The target is a cytoplasmic protein from Terriglobus albidus, or possibly one domain of it.

Target sequence: MATSPVTAADPITCDPEHYTVEFENEKVRVLRIRYGPHEKSPMHSHPPLVGIFLTPHHSRHILANGEVLNMQGNAGDVQYLDSIQHAPENMSDEPFEVIAVELKS

The binder is a nanobody, numbered sequentially along its chain rather than by an antibody convention.

Starting sequence: EVQLQASGGGLVQPGGSLRLSCAASGITVSDYQMSWYRQAPGKQREVVATILPTGKPYYQDSVEGRFTISRDMAKNTVYLQMNSLKPEDTAVYFCNAKSPTDWFGNYWGQGTQVTVSS

Computed backbone of the complex, before any changes:
């Protein structure tokens, strides 16, 4: 879902502290995503992905169009997301961790 | 004990070159996502370049084409070759090692100063 004329940076390029590549092949790139309490990331983009939450989570996302999306849930949540450009913030006093399987096609 | 020893900073003229080194002990650099960050006075720390365990590099737009991140596996050392230096590259540069699989595998080296001025 591209909503601006300029695609935001890859999360590894702009925020390798929170985003690491655990596995990559020609079909997927699997990210390990870790935010400490109240940590933020600059605006970045993902292709469509499946997110698997390893912890409880409460986050606020500024989207490329300026809209704010709040997300909250539990460990074990699994979500599919179409392409997104967002700047996440962990709104919790607890860290959160996600496995994101980015789809290459 | 994990240690990251950054070195190679200095004073250079615009257009000059420097190579920063980050010698690691206590980890094997090819097991980690290795990054160079920089922090200019009064600015927030920002990432400059990252090399994945696979060897795939990523660069901030402002340095792509001028900086090269690389590794020497025999010396367990990560480098940042900085060419065509500009005054805006002036900063303290830090190396970082982040485990792709271990939450607590996150290590920082001390900074090395790079100053680009005439």
């Amino acid at each position: 879902m591209a909503t601006s004329p300029v695609t935001a940076a890859d999360p590894i390029t702009c925020d390798p502290e929170h985003y690491t590549v655990e596995f990559e092949n020609e079909k997927v790139r699997v990210l390990r995503i870790r935010y400490g309490p109240h940590e933020k990331s600059p605006m970045h983009s993902h292709p469509p992905l499946v997110g698997i939450f390893l912890t409880p989570h409460h986050s606020r996302h500024i989207l490329a169009n300026g809209e704010v999306l709040n997300m909250q849930g539990n460990a074990g949540d699994v979500q599919y997301l179409d392409s997104i450009q967002h700047a996440p913030e962990n709104m919790s006093d607890e860290p959160f961790e996600v496995i994101a399987v980015e789809l290459k096609s | 004990e994990v240690q990251l020893q950054a070195s190679g900073g200095g004073l250079v003229q615009p257009g000059g070159s420097l190579r920063l080194s980050c010698a690691a002990s206590g980890i094997t650099v090819s097991d980690y996502q290795m990054s160079w960050y920089r922090q200019a006075p009064g600015k927030q720390r920002e990432v400059v370049a990252t090399i994945l365990p696979t060897g795939k590099p990523y660069y901030q737009d402002s340095v792509e084409g001028r900086f090269t991140i690389s590794r020497d596996m025999a010396k367990n050392t990560v480098y940042l070759q900085m060419n065509s230096l500009k005054p805006e590259d002036t900063a303290v540069y830090f190396c970082n090692a982040k485990s792709p699989t271990d939450w607590f595998g996150n290590y920082w080296g001390q900074g090395t100063q790079v100053t680009v001025s005439s």

The site on the target runs from D10 through a short helix (I12 to C14) and a loop (D15 to E17) into a strand (Y19 to E24), with R29, R32, R34 and K104 nearby. All structures and outcomes here are computed, and nothing has been measured.

In the starting model, binder Q33 in CDR1 hydrogen bonds to the backbone of target P16, Y19 and V21. Framework V47 rests against target C14 and P16. CDR2 meets target I12, T13, V21, E24 and R29, while CDR3 reaches E17 and gathers around R34.

The P100L variant of the binder is predicted to lose much of its affinity. In the starting design, P100 in CDR3 hydrogen bonds through its backbone to target R34. With leucine, the model cannot place the binder reliably. Proline restricts the backbone, so it may help shape this version of the loop.

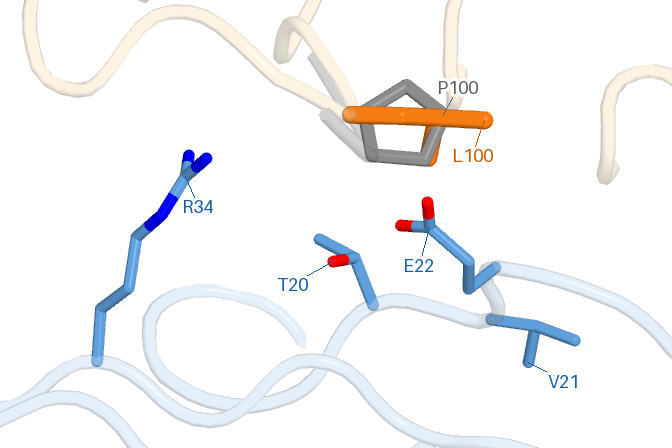
Binder edit P100L beside target T20, V21, E22 and R34, with the old side chain gray, the new one orange and target residues blue. In every panel, a dashed line is a polar contact in that particular model; the text follows the consensus of the predictions, so the two can differ.

The variant with Q33E and S99N is expected to bind far more weakly than the current lead, still the starting design. No dependable complex emerges. Glutamate cannot donate hydrogen bonds to the target backbone as the Q33 amide can, and asparagine may disturb the backbone bond from S99 in CDR3 to target R34. Either edit could be responsible.

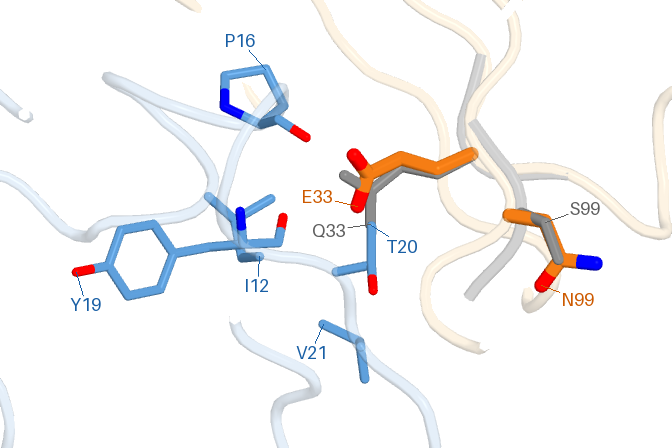
Q33E and S99N laid onto the earlier pose, with target I12, P16, Y19, T20 and V21.

Carrying T101G, the binder is about unchanged in predicted binding, so the lead stays. T101 in CDR3 lies against target E22 and bonds to R34 through its backbone, whereas glycine only grazes R34. Binder S99 also loses its bond to R34, but binder K98 no longer sits close to that like charge. These changes may offset each other.

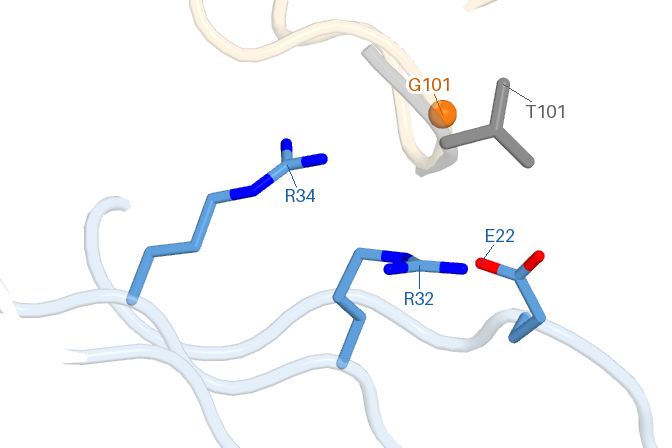
T101G with target E22, R32 and R34.

Binding is modelled for Y59W with T101K, which together neither help nor hurt and are not kept. Position 59 in CDR2 only brushes target T13 with either ring. K101 gives up the threonine's contacts and just skims target R34, while framework Y37 gains contact with target P16. Threonine again looks dispensable at 101.

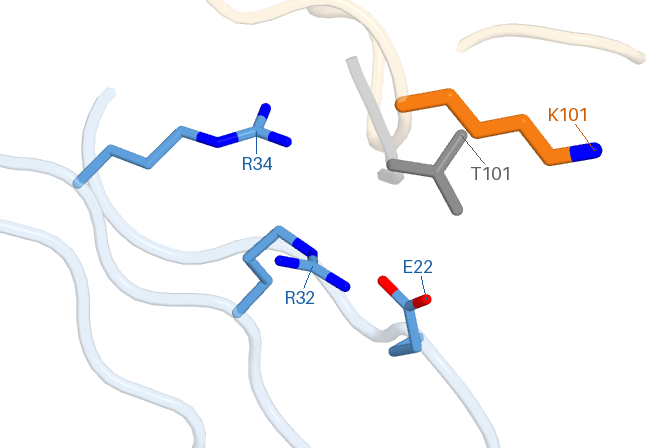
T101K with target E22, R32 and R34.

Given L52I and T101G, the model expects improved binding, and this variant becomes the current lead. Both leucine and isoleucine at 52 in CDR2 sit against target V21. G101 brings the same losses as before, including the charge clash between binder K98 and target R34, and binder P100 gains a backbone hydrogen bond to target R32. Since T101G alone is neutral, the gain probably depends on isoleucine, alone or with glycine. Its branching near the backbone may fit V21 better, though the contacts show no difference.

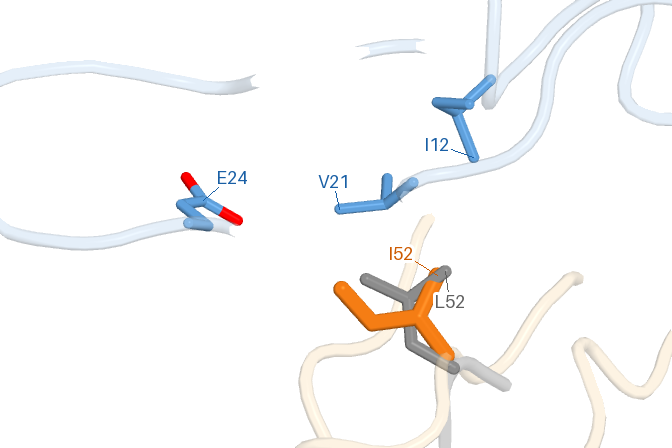
L52I with target I12, V21 and E24.

Once P100L is introduced into this lead, the binder becomes a weaker one in the prediction, and the edit is dropped. Leucine lies against target T20, and the backbone bond at 100 moves from target R32 to R34. Binder W103 gains contact with target Y35, but binder D102 loses its bond to R34. The loop seems to settle less favorably, although the penalty is smaller than in the starting design.

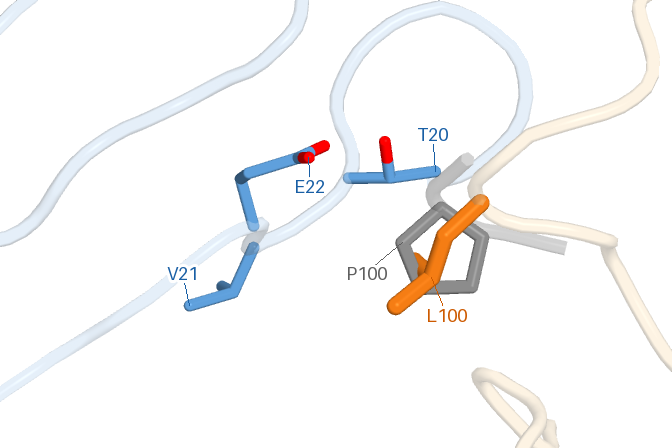
P100L with target T20, V21 and E22.

The P53Y variant gains predicted affinity and takes over as the current lead. P53 in CDR2 has no lasting contact with the target. Tyrosine reaches target F23 and hydrogen bonds to the backbone of E24, while binder Y37 regains a bond it made at the start, to the backbone of target E17. A ring with a polar tip plausibly suits this strand, which offers both nonpolar surface and backbone partners.

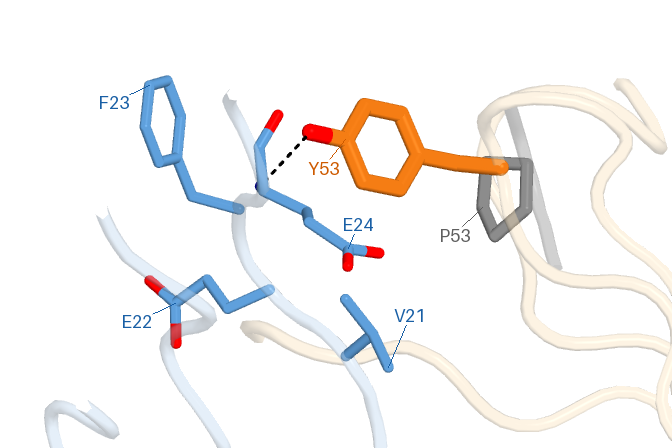
P53Y with target V21, E22, F23 and E24.

The variant with K98E and P100N is predicted to bind far more weakly than the current lead. Its position on the target is uncertain. In the lead, K98 in CDR3 bonds to the backbone of target E17 and lies along E17 and T20, while P100 contacts target E22 and R32. Glutamate would replace a donor with a negative charge beside acidic E17, and asparagine would loosen the loop. Their effects cannot be separated.

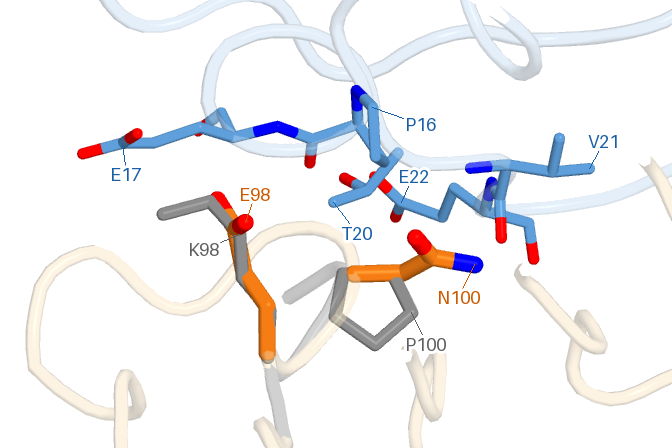
P100N and K98E laid onto the earlier pose, with target P16, E17, T20, V21 and E22.

Carrying I52E and Y59W, the binder is severely impaired in predicted binding, with no trustworthy complex. W59 was tolerated alongside T101K and the position hardly meets the target, so suspicion falls on E52. It would press a charge against nonpolar target V21, not far from acidic E24.

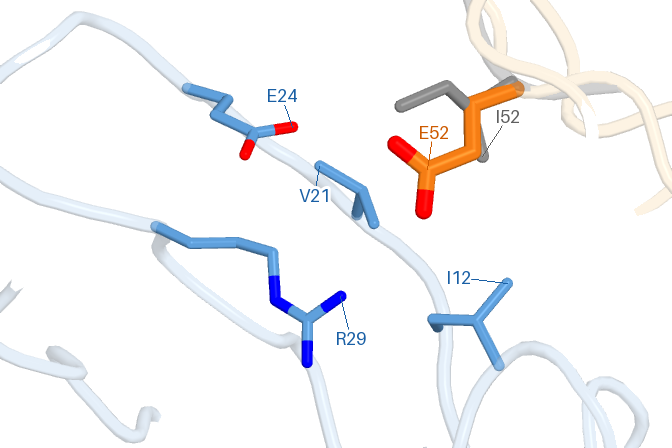
I52E laid onto the earlier pose, with target I12, V21, E24 and R29.

Modelled together, T50R and G101S hurt binding badly. The binder finds no convincing placement. T50 in CDR2 fits against target I12 and P16, a nonpolar spot that probably cannot house a long, charged arginine. G101 only skirts target R32 and R34, and earlier designs accommodate threonine and lysine there. R50 is thus the likelier cause, though it is not tested alone.

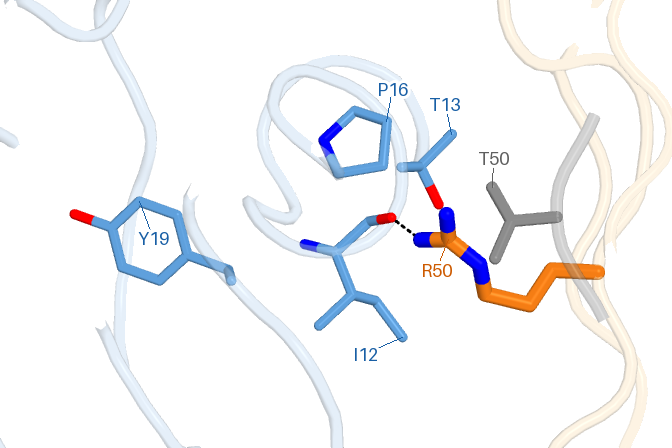
T50R with target I12, T13, P16 and Y19.

Given Y53W and S99E, the model expects greatly diminished binding and offers no reliable arrangement. Tryptophan is bulkier and lacks the hydroxyl that tyrosine can offer the backbone of target E24. Glutamate puts a larger, charged group where S99 only brushes target T20 and R34. The blame could lie with either.

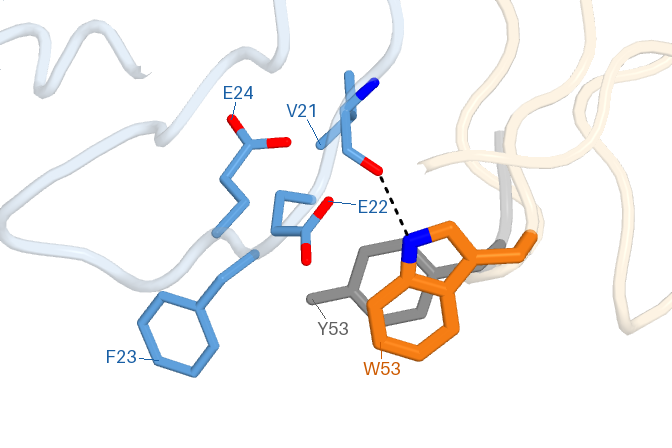
Y53W with target V21, E22, F23 and E24.

Once K56R and W103R are introduced, the binder becomes a tighter one in the prediction, and both edits pass into the current lead. R56 in CDR2 keeps the lysine's salt bridge to target E24 but comes near the like charges of target R29 and K104. In CDR3, W103 lies across target R34, P95, F96 and E97, whereas R103 holds no consistent contact. Binder P100 also loses its bond to target R32. The contacts do not explain the gain, but the tryptophan is evidently not required.

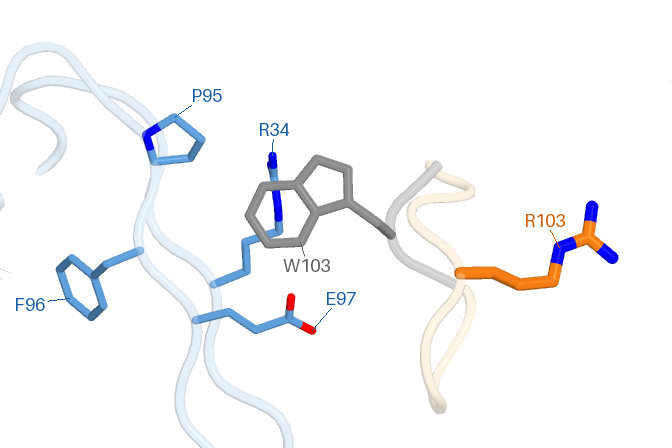
W103R with target R34, P95, F96 and E97.

The Y58V variant suffers a large loss of predicted affinity. Y58 in CDR2 lies against target D10 and I12 and hydrogen bonds to R29. Valine has neither the reach nor the hydroxyl, and the complex can no longer be modelled with confidence. As a single edit, this is good evidence that the tyrosine is an anchor.

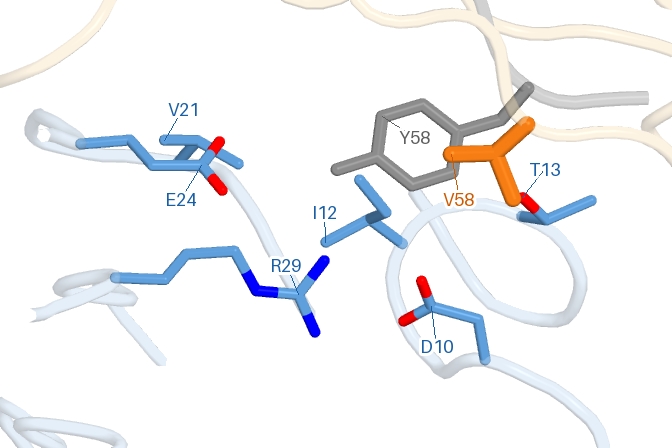
Y58V with target D10, I12, T13, V21, E24 and R29.

The variant with P100L and F104D is predicted to bind more strongly than the current lead, and it replaces that design. L100 only skims target T20, V21 and E22, where proline rested against T20 and E22. Binder F104 in CDR3 has no lasting contact, but D104 forms a salt bridge with target R34. Binder G101 gains backbone bonds to target E22 and R34, and binder Y53 now meets E22. Leucine was unfavorable in two earlier backgrounds, so the aspartate is the more plausible contributor. However, neither edit is tested alone here, and leucine may suit the altered loop.

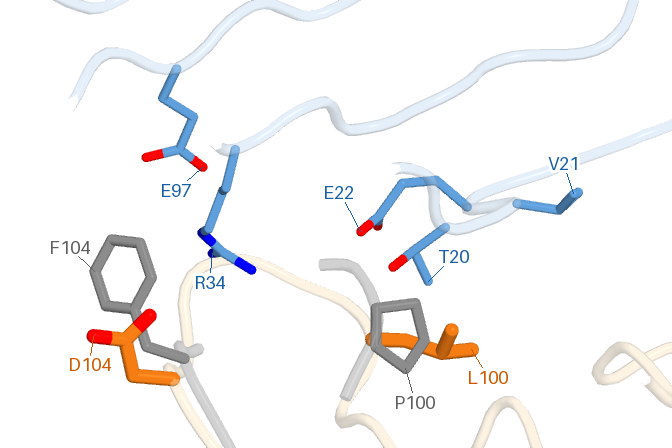
P100L and F104D with target T20, V21, E22, R34 and E97.

Carrying Y53P, the binder is impaired in predicted binding relative to the current lead, so tyrosine stays. Proline gives up the contacts with target E22 and F23 and the bond to the E24 backbone. Binder K98 gains contact with target T20, while binder D104 loses its salt bridge. Tyrosine is now favored over proline in two backgrounds.

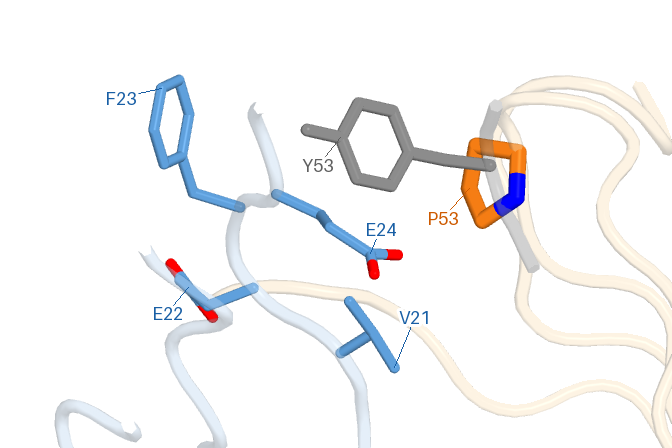
Y53P with target V21, E22, F23 and E24.

Binding is modelled for R56K, which neither helps nor hurts, and the lead keeps its arginine. Lysine preserves the salt bridge to target E24 without approaching target R29 and K104. Either base seems to serve, which hints that W103R supplied the earlier gain. The bridge from binder D104 to target R34 also disappears at no net cost, so its own contribution is uncertain.

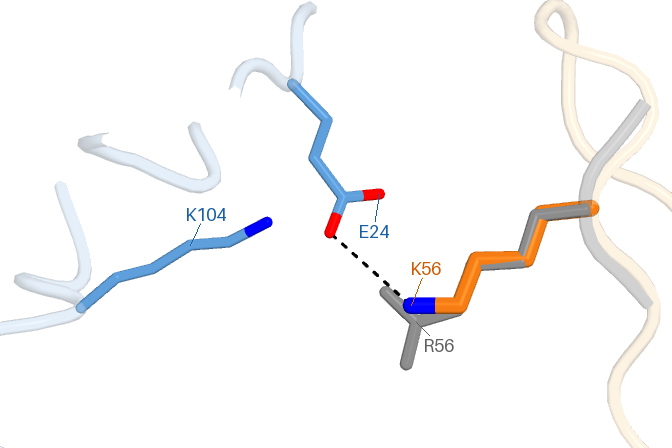
R56K with target E24 and K104.

Given T50A and Y59M, the model expects diminished binding, and neither edit is kept. Alanine only grazes target I12, which threonine sits firmly against, while methionine remains as marginal to target T13 as tyrosine. Binder R56 gains contact with target E24, and binder D102 loses its backbone bond to target R34. A gap beside I12 is a reasonable explanation, although the edits are not separated.

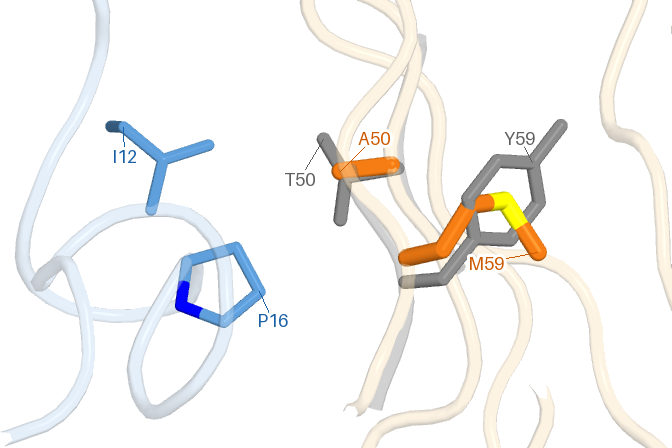
T50A and Y59M with target I12 and P16.

The best design overall is the lead established by P100L and F104D. It also carries L52I, P53Y, K56R, T101G and W103R. Its interface is modelled with confidence, and its predicted binding is far better than that of the starting design.

Final sequence: EVQLQASGGGLVQPGGSLRLSCAASGITVSDYQMSWYRQAPGKQREVVATIIYTGRPYYQDSVEGRFTISRDMAKNTVYLQMNSLKPEDTAVYFCNAKSLGDRDGNYWGQGTQVTVSS

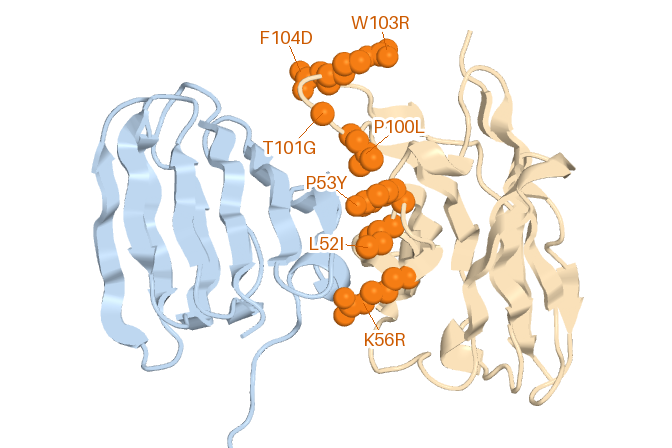
The whole final complex, with the target pale blue, the binder pale orange and side chains that differ from the start as orange spheres.

Against this target, the predictions favor a binder with two tyrosines in CDR2, and single edits support both. Y58 covers target D10 and I12 and bonds to R29, while Y53 lies along target E22 and F23 and bonds to the E24 backbone. Around them, the models favor a compact threonine at binder 50 against target I12, a nonpolar isoleucine at 52 against V21, and either lysine or arginine at 56 opposite E24. Binder Q33 and K98 supply hydrogen bonds to the target backbone between P16 and V21, and framework V47 covers target C14 and P16, though it is never varied.

In CDR3, the favored loop presents the backbone of residues 101 to 103 to target R34, with G101 also reaching E22 and R32, and places an aspartate at 104 near R34. It needs no large aromatic at 103. Leucine at 100 appears acceptable only in this remodelled loop.

The predictions argue against valine at binder 58 and proline at 53. With less certainty, because these edits come in pairs, they also disfavor acids at 33, 52 and 98, arginine or alanine at 50, and tryptophan at 53 or larger side chains at 99.